# Editing an antibody Fv against an Opitutae nucleotidyltransferase

Target, a nucleotidyltransferase from Opitutae (possibly one domain of it): MLPPLTEQQIESACREFSVRQLYAFGSIATGKATPQSDVDLLVEFERDGFEGAFEQFMGFKERMEIILNRPVDLVTAKRFRNPYFQQAVEEEKKLIYAA

Starting Fv: VH: EVQLQESGPSLVKPSQTLSLTCSVTGDTKNAYLFSWIRKFPGNKLEYMGYIGLFDLTYYHPSLKSRISITRDTSKNQHYLQLSSVTTEDTATYYCANVYGDYWGEGTLVTVSA VL: DIVLTQSPATLSVTPGDSVSLSCRASQSVGDYLHWYQQKSHESPRLLIKYASTLLSGIPSRFSGSGSGTDFTLSINSVETEDFGMYFCQQRLTDLSTFGGGTKLEIK

Modelled complex:
Amino acid sequence: MLPPLTEQQIESACREFSVRQLYAFGSIATGKATPQSDVDLLVEFERDGFEGAFEQFMGFKERMEIILNRPVDLVTAKRFRNPYFQQAVEEEKKLIYAA
Amino acid sequence: EVQLQESGPSLVKPSQTLSLTCSVTGDTKNAYLFSWIRKFPGNKLEYMGYIGLFDLTYYHPSLKSRISITRDTSKNQHYLQLSSVTTEDTATYYCANVYGDYWGEGTLVTVSA
Amino acid sequence: DIVLTQSPATLSVTPGDSVSLSCRASQSVGDYLHWYQQKSHESPRLLIKYASTLLSGIPSRFSGSGSGTDFTLSINSVETEDFGMYFCQQRLTDLSTFGGGTKLEIK
């Protein structure tokens, strides 16, 4: 059963999936989002590289898409290949949850 | 490190609108989901409301007709407006992130004729 | 509204005493119950989140317990810096509420 508010649902999901930190970036973080915008999220889990980590990542992504009722582009910091993109995300990101 | 600071008038007359600004400096990424809380004389805390994702707001039912919480992400500022104030709105006003681990210093607002 | 009732309203103790502060919710809040300390002329400080999780930097003499409707904040061997107000907060519903507070004062 999910809490009644989006932020509380996000908090509950982060606890369930062992999220250490969750940030929004892109159009939501800069105030330019539209009803059609995808949601860009940067996640850091409490533990990486363990058995089940892919299922943890995909499960969390799916849960966030349900909560937010729109597509979620979920990334981790280890997936940044472009240092200019990485710097831009670091400058604009906004904290949504911290354990 | 993040710093939150409330600013605005310390004295407001009855029937006027109380307007406060919460300014965020330092590590501003940690201060996006925001709430306003006030402490009345006698040490009672009241959660006034918050602003969340997509600028969705949630307000205390007793304040719903008089309160507006907004933000300007480009300025790292959050705003509280409380209309039609009375002496019962005299309190110390705080801004805080919604998780309560960062608070402003608070600002005392007195409503008096 | 979920009403949080804190008791006692005032607790007078000598440094070194161990104390327990109560928070009772009018309906279940699961473990979405948080504890704050507020000293004179300061802002509230979060001590414990989710009923029992101690925040980093908070002395280990503080602990929390409970779930559902009955919650306890415990302080083992109160120190002079611990005197002040203590508030519980529920953040389960769309509108958070606070308890009325317990004043911890020197005897």

The site combined the target's N-terminus, a helix carrying E7, Q8, E11 and R15, a patch around I28, and the C-terminal strand from K94 to A98. All structures and binding effects here came from predictions, not measurements.

Numbering is sequential along each chain, not an antibody scheme. Binder residues are marked VH or VL, and unmarked residues are the target's. Each mutant was built from and compared with the best design so far, called the reference.

## Mutant 1

The edits were VH L53K and VL Y32N. The leucine had packed against I96 and hydrogen-bonded to E7 through its backbone, while the tyrosine had grazed E11, S12 and R15.

Per the model, binding fell sharply. No reliable pose emerged, so the new contacts were unknown. Putting a charge beside hydrophobic I96 was a plausible cause, though the edits could not be separated.

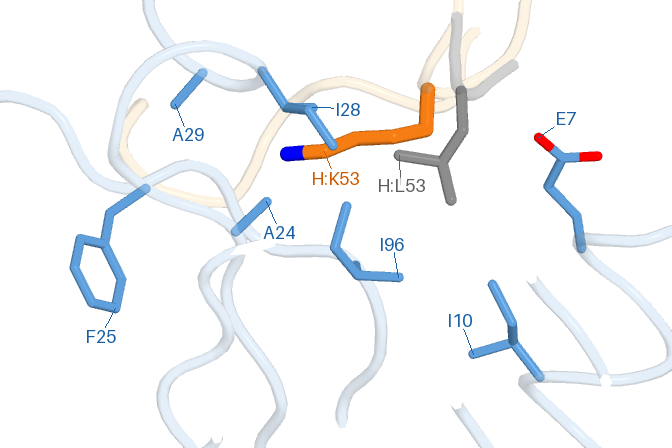
VH L53K overlaid on the reference pose near E7, I28 and I96, with the old side chain gray, the new one orange and target residues blue. Only one of the repeated predictions is pictured each time, with dashes for its possible hydrogen bonds; only those that persist from model to model count as bonds in the text.

## Mutant 2

VH L56G came with VH Y99M. The leucine had no lasting contact, whereas the tyrosine had lain against E11, I96 and Y97 and hydrogen-bonded to the I96 backbone.

This mutant was predicted to bind worse. The glycine stayed off the target, and the methionine kept only E11. A flexible chain probably could not cover the C-terminal strand as a flat ring did.

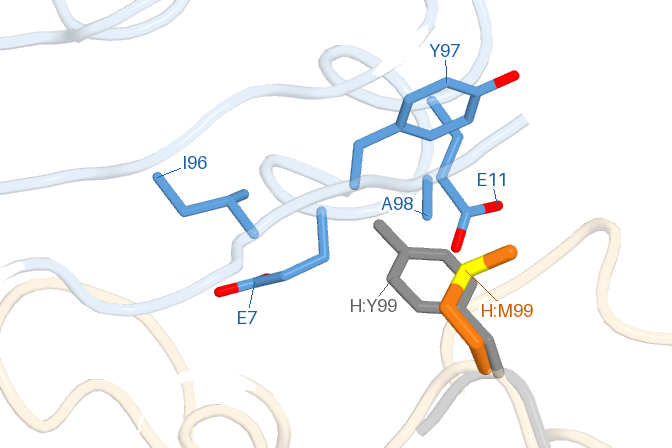
VH Y99M with E11, I96 and Y97.

## Mutant 3

VH F54V shortened a residue resting on I28 and R70, and VL D94G removed a side chain resting on L5.

The modelled complex appeared more stable, and this mutant became the reference. The valine kept I28, and the glycine's backbone hydrogen-bonded to Q8. VH L53 also reached I28 and L68, and VH Y58 bonded to T6. Glycine may have let CDR-L3 settle closer to the helix, but neither edit was tested alone.

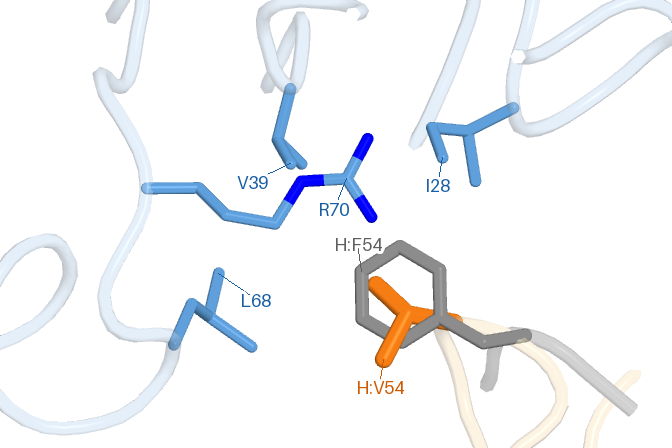
VH F54V among I28, V39, L68 and R70.

## Mutant 4

VL L92N and VL L95F replaced leucines that had only brushed the target, the first at P4 and Q8 and the second at L5.

The pair seemed not to matter for predicted binding and was not kept. VL N92 gained a backbone hydrogen bond to Q8, VL F95 remained marginal, and VH L56 met T6. However, VH Y50 lost its bond to E7 and VL T93 its bond to L2, so gains and losses may have cancelled.

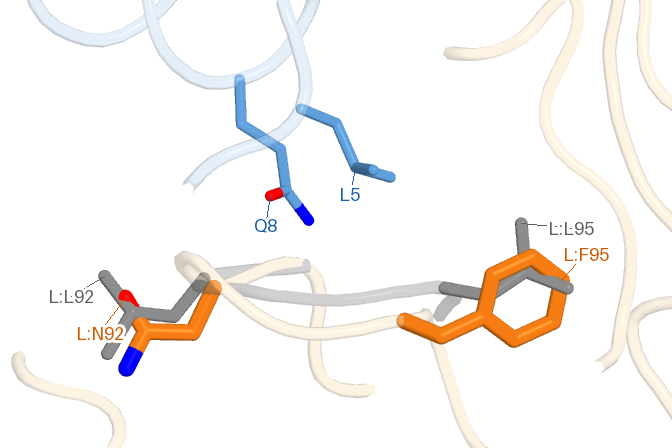
VL L92N and VL L95F with L5 and Q8.

## Mutant 5

Next came VH V54T and VL Y32D. The valine had touched I28, and the tyrosine by now packed against E11 and R15, hydrogen-bonding to the latter.

The thing to know about these edits was that they weakened the predicted interaction. The threonine traded I28 for R70 and the aspartate lost contact, although VL R91 gained a backbone bond to Q8. A hydroxyl may have suited I28 poorly, and a carboxylate near E11 may have been repelled.

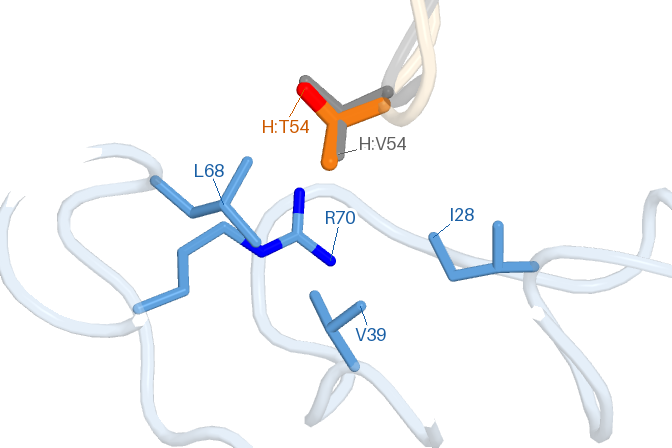
VH V54T among I28, V39, L68 and R70.

## Mutant 6

This mutant combined VH Y32L and VH L53R. The tyrosine had bonded to the I28 backbone and leaned on K94 and I96. The leucine had sat among I28, L68 and I96, its backbone bonded to E7.

With both in place, predicted binding was far weaker. The model could not place the Fv with confidence. As in mutant 1, a charge at VH 53 faced hydrophobic surroundings, and losing the tyrosine's hydroxyl may have added to the cost.

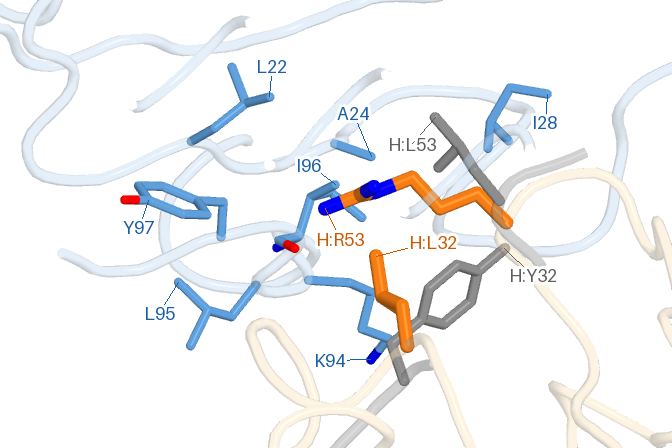
VH L53R and VH Y32L overlaid on the reference pose near I28, K94 and I96.

## Mutant 7

VH V54Y enlarged the residue on I28, while VH Y99D replaced the ring spanning E11, I96 and Y97.

Modelled binding dropped steeply, leaving no trustworthy pose. The aspartate was the likelier culprit, since it gave up the ring and put a negative charge near E11, but the new tyrosine could not be cleared.

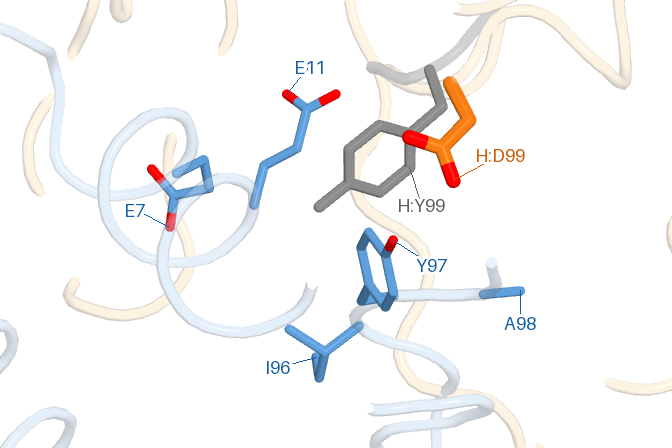
VH Y99D overlaid on the reference pose near E11, I96 and Y97.

## Mutant 8

The edits were VH L56V and VL L92F. The former leucine had skimmed T6, and the latter P4 and Q8.

The Fv was predicted to bind better, so this became the reference. The valine made no steady contact, and the phenylalanine only skimmed P4 and Q8 as before. The contacts did not explain the gain.

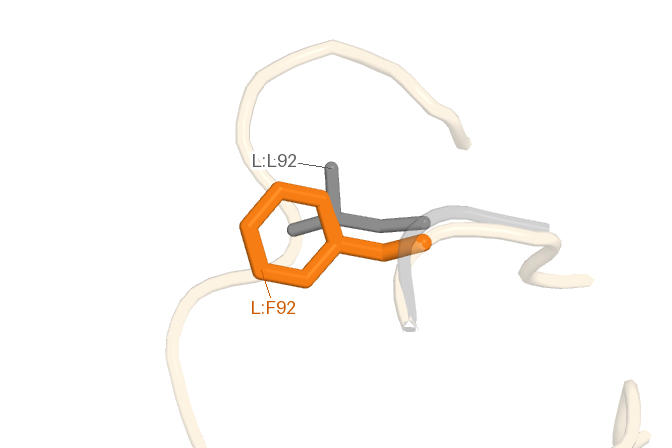
VL L92F, with no target residue close enough to be drawn.

## Mutant 9

VL R91T was paired with VL T93H. The arginine had formed a salt bridge with E11, and the threonine had bonded to the backbone of L2 and P3.

The predicted complex appeared less stable. VL T91 hardly reached Q8 and E11. VL H93 kept the L2 bond and packed against M1 and P4 but lost the P3 bond, and VH L53 left I28. Losing the salt bridge probably outweighed the added packing.

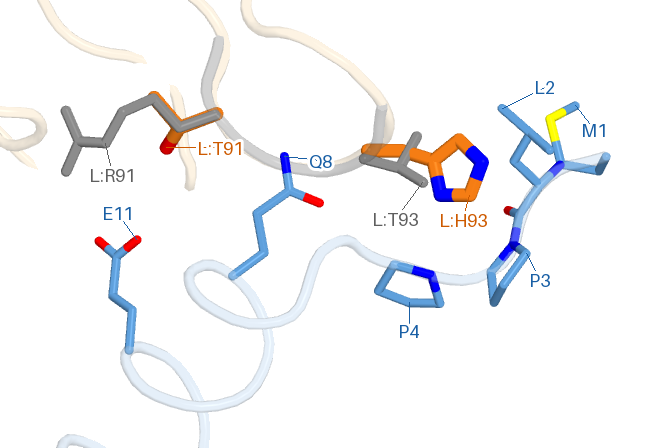
VL T93H and VL R91T with M1 to P4, Q8 and E11.

## Mutant 10

VH Y50R replaced a ring that had covered L5 and E7 and hydrogen-bonded to E7. VH V54L lengthened the residue on I28.

These edits seemed to hurt predicted binding. The arginine touched E7 without forming a salt bridge and lost L5. The leucine added R70 and VH Y58 bonded to the T6 backbone, but VH L53 left I28. Opposite charge apparently did not make up for the ring's fit.

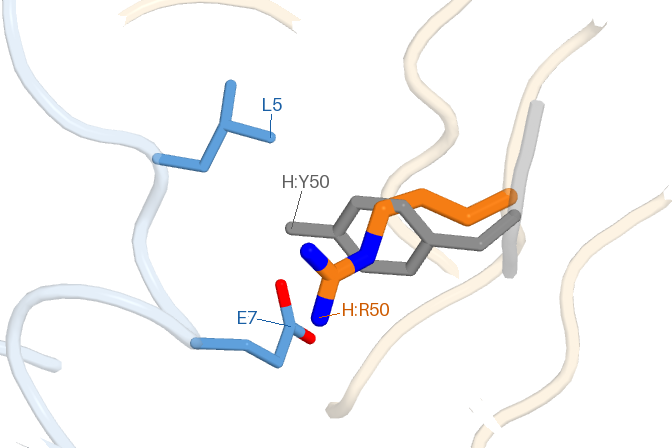
VH Y50R with L5 and E7.

## Mutant 11

This mutant carried VL Y32S and VL F92K. The tyrosine had packed against E11 and R15 and bonded to R15, while the phenylalanine had grazed P4 and Q8.

The edits left the predicted interaction roughly alone, and the reference stayed. The serine lost contact and the lysine remained peripheral. VL R91 gained a backbone bond to Q8, and VH K29 left Y23. The tyrosine therefore looked dispensable, suggesting that its loss alone did not explain mutants 1 and 5.

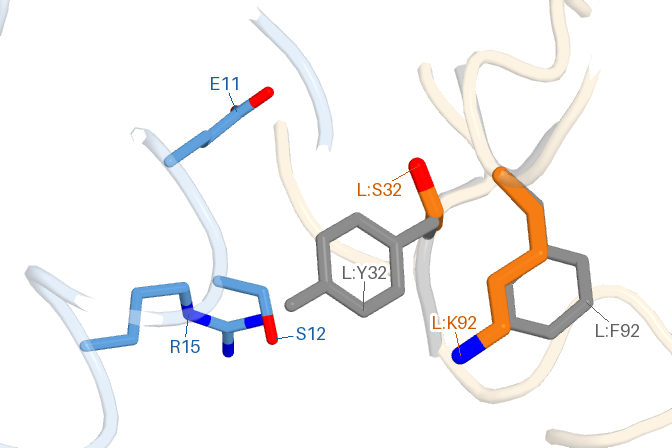
VL Y32S and VL F92K with E11, S12 and R15.

## Mutant 12

VH F34L changed a residue with no steady target contact. VH V54F restored the original ring in place of the valine on I28.

With these in place, predicted binding was stronger, making this the reference. VH L34 stayed off the target, while VH F54 covered I28, V39 and R70, and VH L53 gave up I28 and L68. The ring may have filled this patch better, which would point to VL D94G behind the gain in mutant 3, though an indirect effect of VH F34L remained possible.

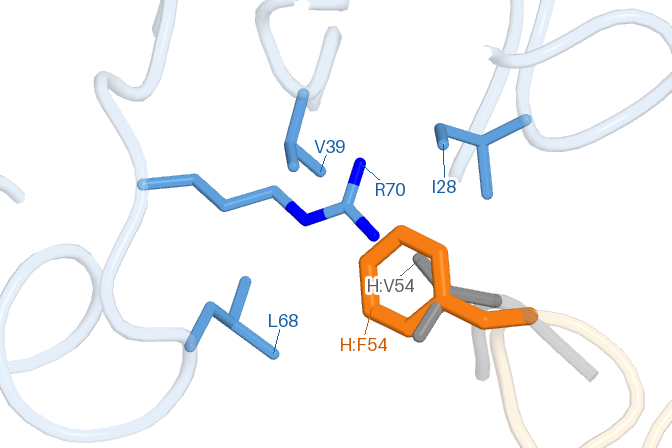
VH V54F among I28, V39, L68 and R70.

## Mutant 13

VH Y50R and VL Y50R came together. The VH tyrosine had covered L5 and E7, bonding to E7, and the VL tyrosine had covered E11 and R15, bonding to E11.

Per the model, binding moved far downward, and the pose became uncertain. The drop exceeded that of mutant 10, which shared VH Y50R, so the VL arginine may have added a penalty by facing positively charged R15.

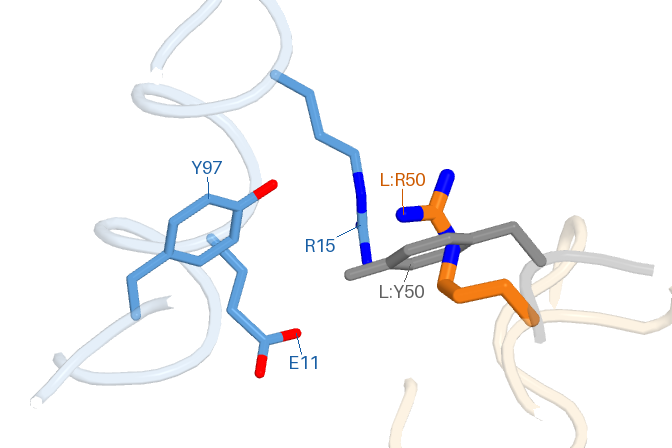
VL Y50R with E11, R15 and Y97.

## Mutant 14

VH Y99F removed the hydroxyl from the ring that had covered E11, I96 and Y97 and bonded to the I96 backbone. VL F92K again changed the residue skimming P4 and Q8.

This mutant was predicted to bind about equally well and was not kept. The phenylalanine lay against L95, I96 and Y97 without the hydrogen bond, the lysine stayed marginal, and VL Y32 lost its R15 bond. Alongside mutants 2 and 7, this suggested that the ring mattered more than its hydroxyl.

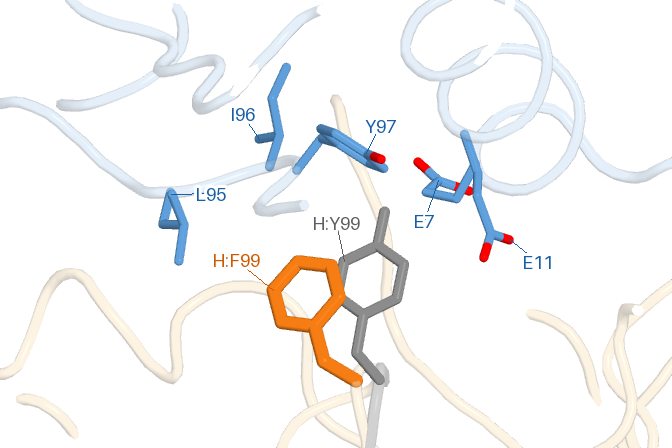
VH Y99F with E11, L95, I96 and Y97.

## Mutant 15

VL Q27M changed a residue just reaching M1. VL Y50W enlarged the ring that had covered E11 and R15 and bonded to E11.

The modelled complex appeared about as stable as the reference, which was retained. The methionine packed against M1, and the tryptophan preserved the tyrosine's contacts while adding Y97 and A99. Another hydrogen-bonding aromatic seemed acceptable, but the extra contact brought no evident benefit.

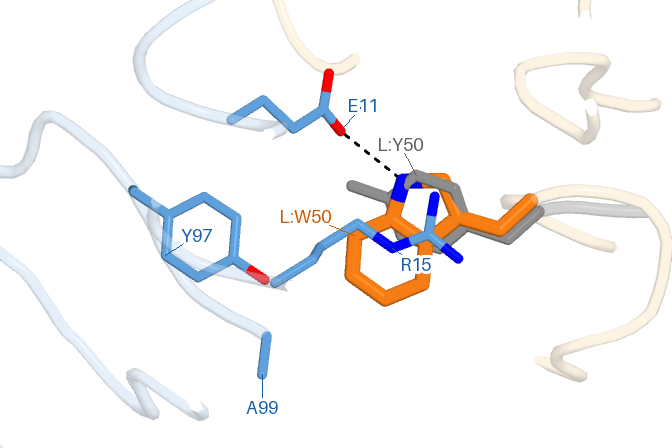
VL Y50W with E11, R15, Y97 and A99.

## Mutant 16

The edits were VL F92W and VL G94R. The phenylalanine had brushed P4 and Q8, and the glycine's backbone had bonded to Q8.

The pair seemed to hurt predicted binding badly. The tryptophan met P3, and the arginine lay on L5 without the Q8 bond. VL R91 and VL T93 bonded to Q8 instead, but VL T93 lost its L2 bond and VL Y32 left R15. The added bulk probably displaced CDR-L3.

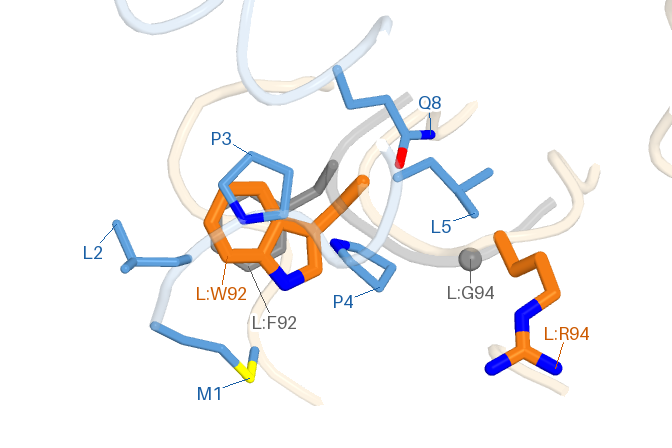
VL G94R and VL F92W with M1 to L5 and Q8.

## Mutant 17

VH Y32A cut back the tyrosine that had bonded to the I28 backbone and rested on K94. VL G94R again replaced the glycine bonded to Q8.

The predicted interaction weakened greatly, and no dependable pose was found. Since VL G94R had also featured in the large drop of mutant 16, the cost of losing the tyrosine remained unclear.

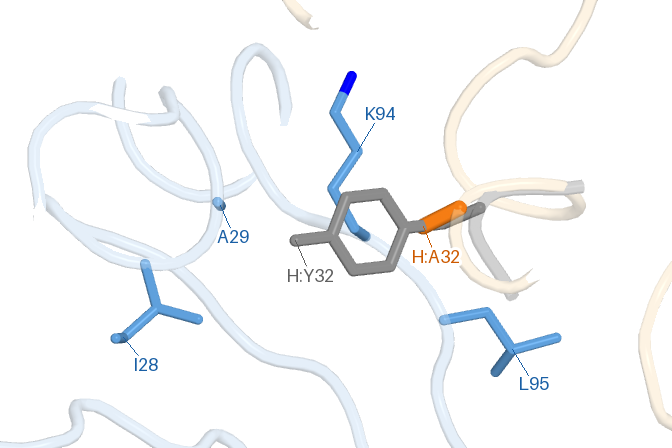
VH Y32A with I28, A29, K94 and L95.

## Mutant 18

VL G94E replaced the glycine bonded to Q8, and VL L95G removed a side chain grazing L5.

With both in place, predicted binding was much weaker. The glutamate sat on L5 without the Q8 bond, the new glycine only brushed L5 and Q8, and VL T93 lost its bonds to L2 and P3. Long side chains of either charge at VL 94 had now accompanied large drops, suggesting a problem of space or backbone shape.

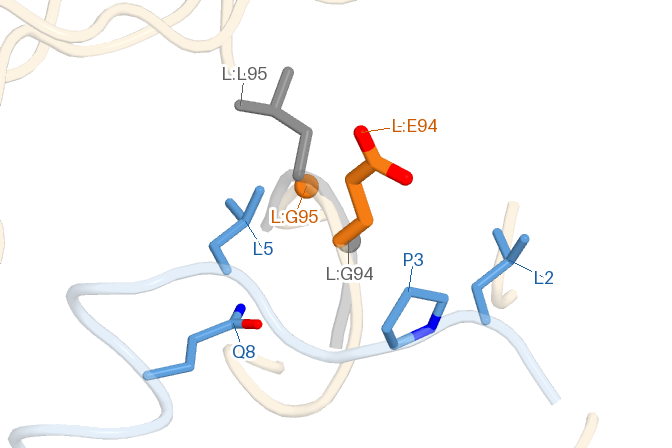
VL G94E and VL L95G with L2, P3, L5 and Q8.

## The best design and what the target favored

Mutant 12 was the best overall: VH: EVQLQESGPSLVKPSQTLSLTCSVTGDTKNAYLLSWIRKFPGNKLEYMGYIGLFDVTYYHPSLKSRISITRDTSKNQHYLQLSSVTTEDTATYYCANVYGDYWGEGTLVTVSA VL: DIVLTQSPATLSVTPGDSVSLSCRASQSVGDYLHWYQQKSHESPRLLIKYASTLLSGIPSRFSGSGSGTDFTLSINSVETEDFGMYFCQQRFTGLSTFGGGTKLEIK

It carried VH F34L, VH L56V, VL L92F and VL D94G, with VH F54 back as it began. It was predicted to bind far better than the starting Fv, with a confidently modelled interface.

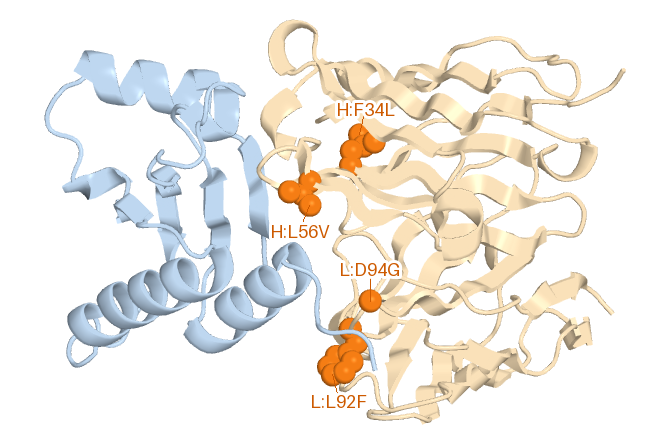
The whole final complex, with the target pale blue, the binder pale orange and side chains that differ from the start as orange spheres.

Because edits came in pairs, preferences at single positions were inferences. On the hydrophobic side, the predictions favored an aromatic at VH 99 against I96 and Y97, leucine at VH 53 beside I96, and phenylalanine at VH 54 over I28 and V39. They also favored keeping VH Y32 bonded to the I28 backbone. VH K29 and VH N30 held L95, and VL K49 held A99, but none of these was varied.

Along the helix, the predictions favored VH Y50 on L5 and E7, tyrosine or tryptophan at VL 50 on E11 and R15, and the VL R91 salt bridge to E11. VL D31, also unvaried, paired with R15. Near the N-terminus, they favored glycine at VL 94, bonded to Q8, with VL T93 holding the L2 and P3 backbone. VL 32 tolerated serine, and VL 92 several side chains.

The predictions argued against positive charge at VH 53, arginine at position 50 of either chain, losing the ring at VH 99, and long charged side chains at VL 94.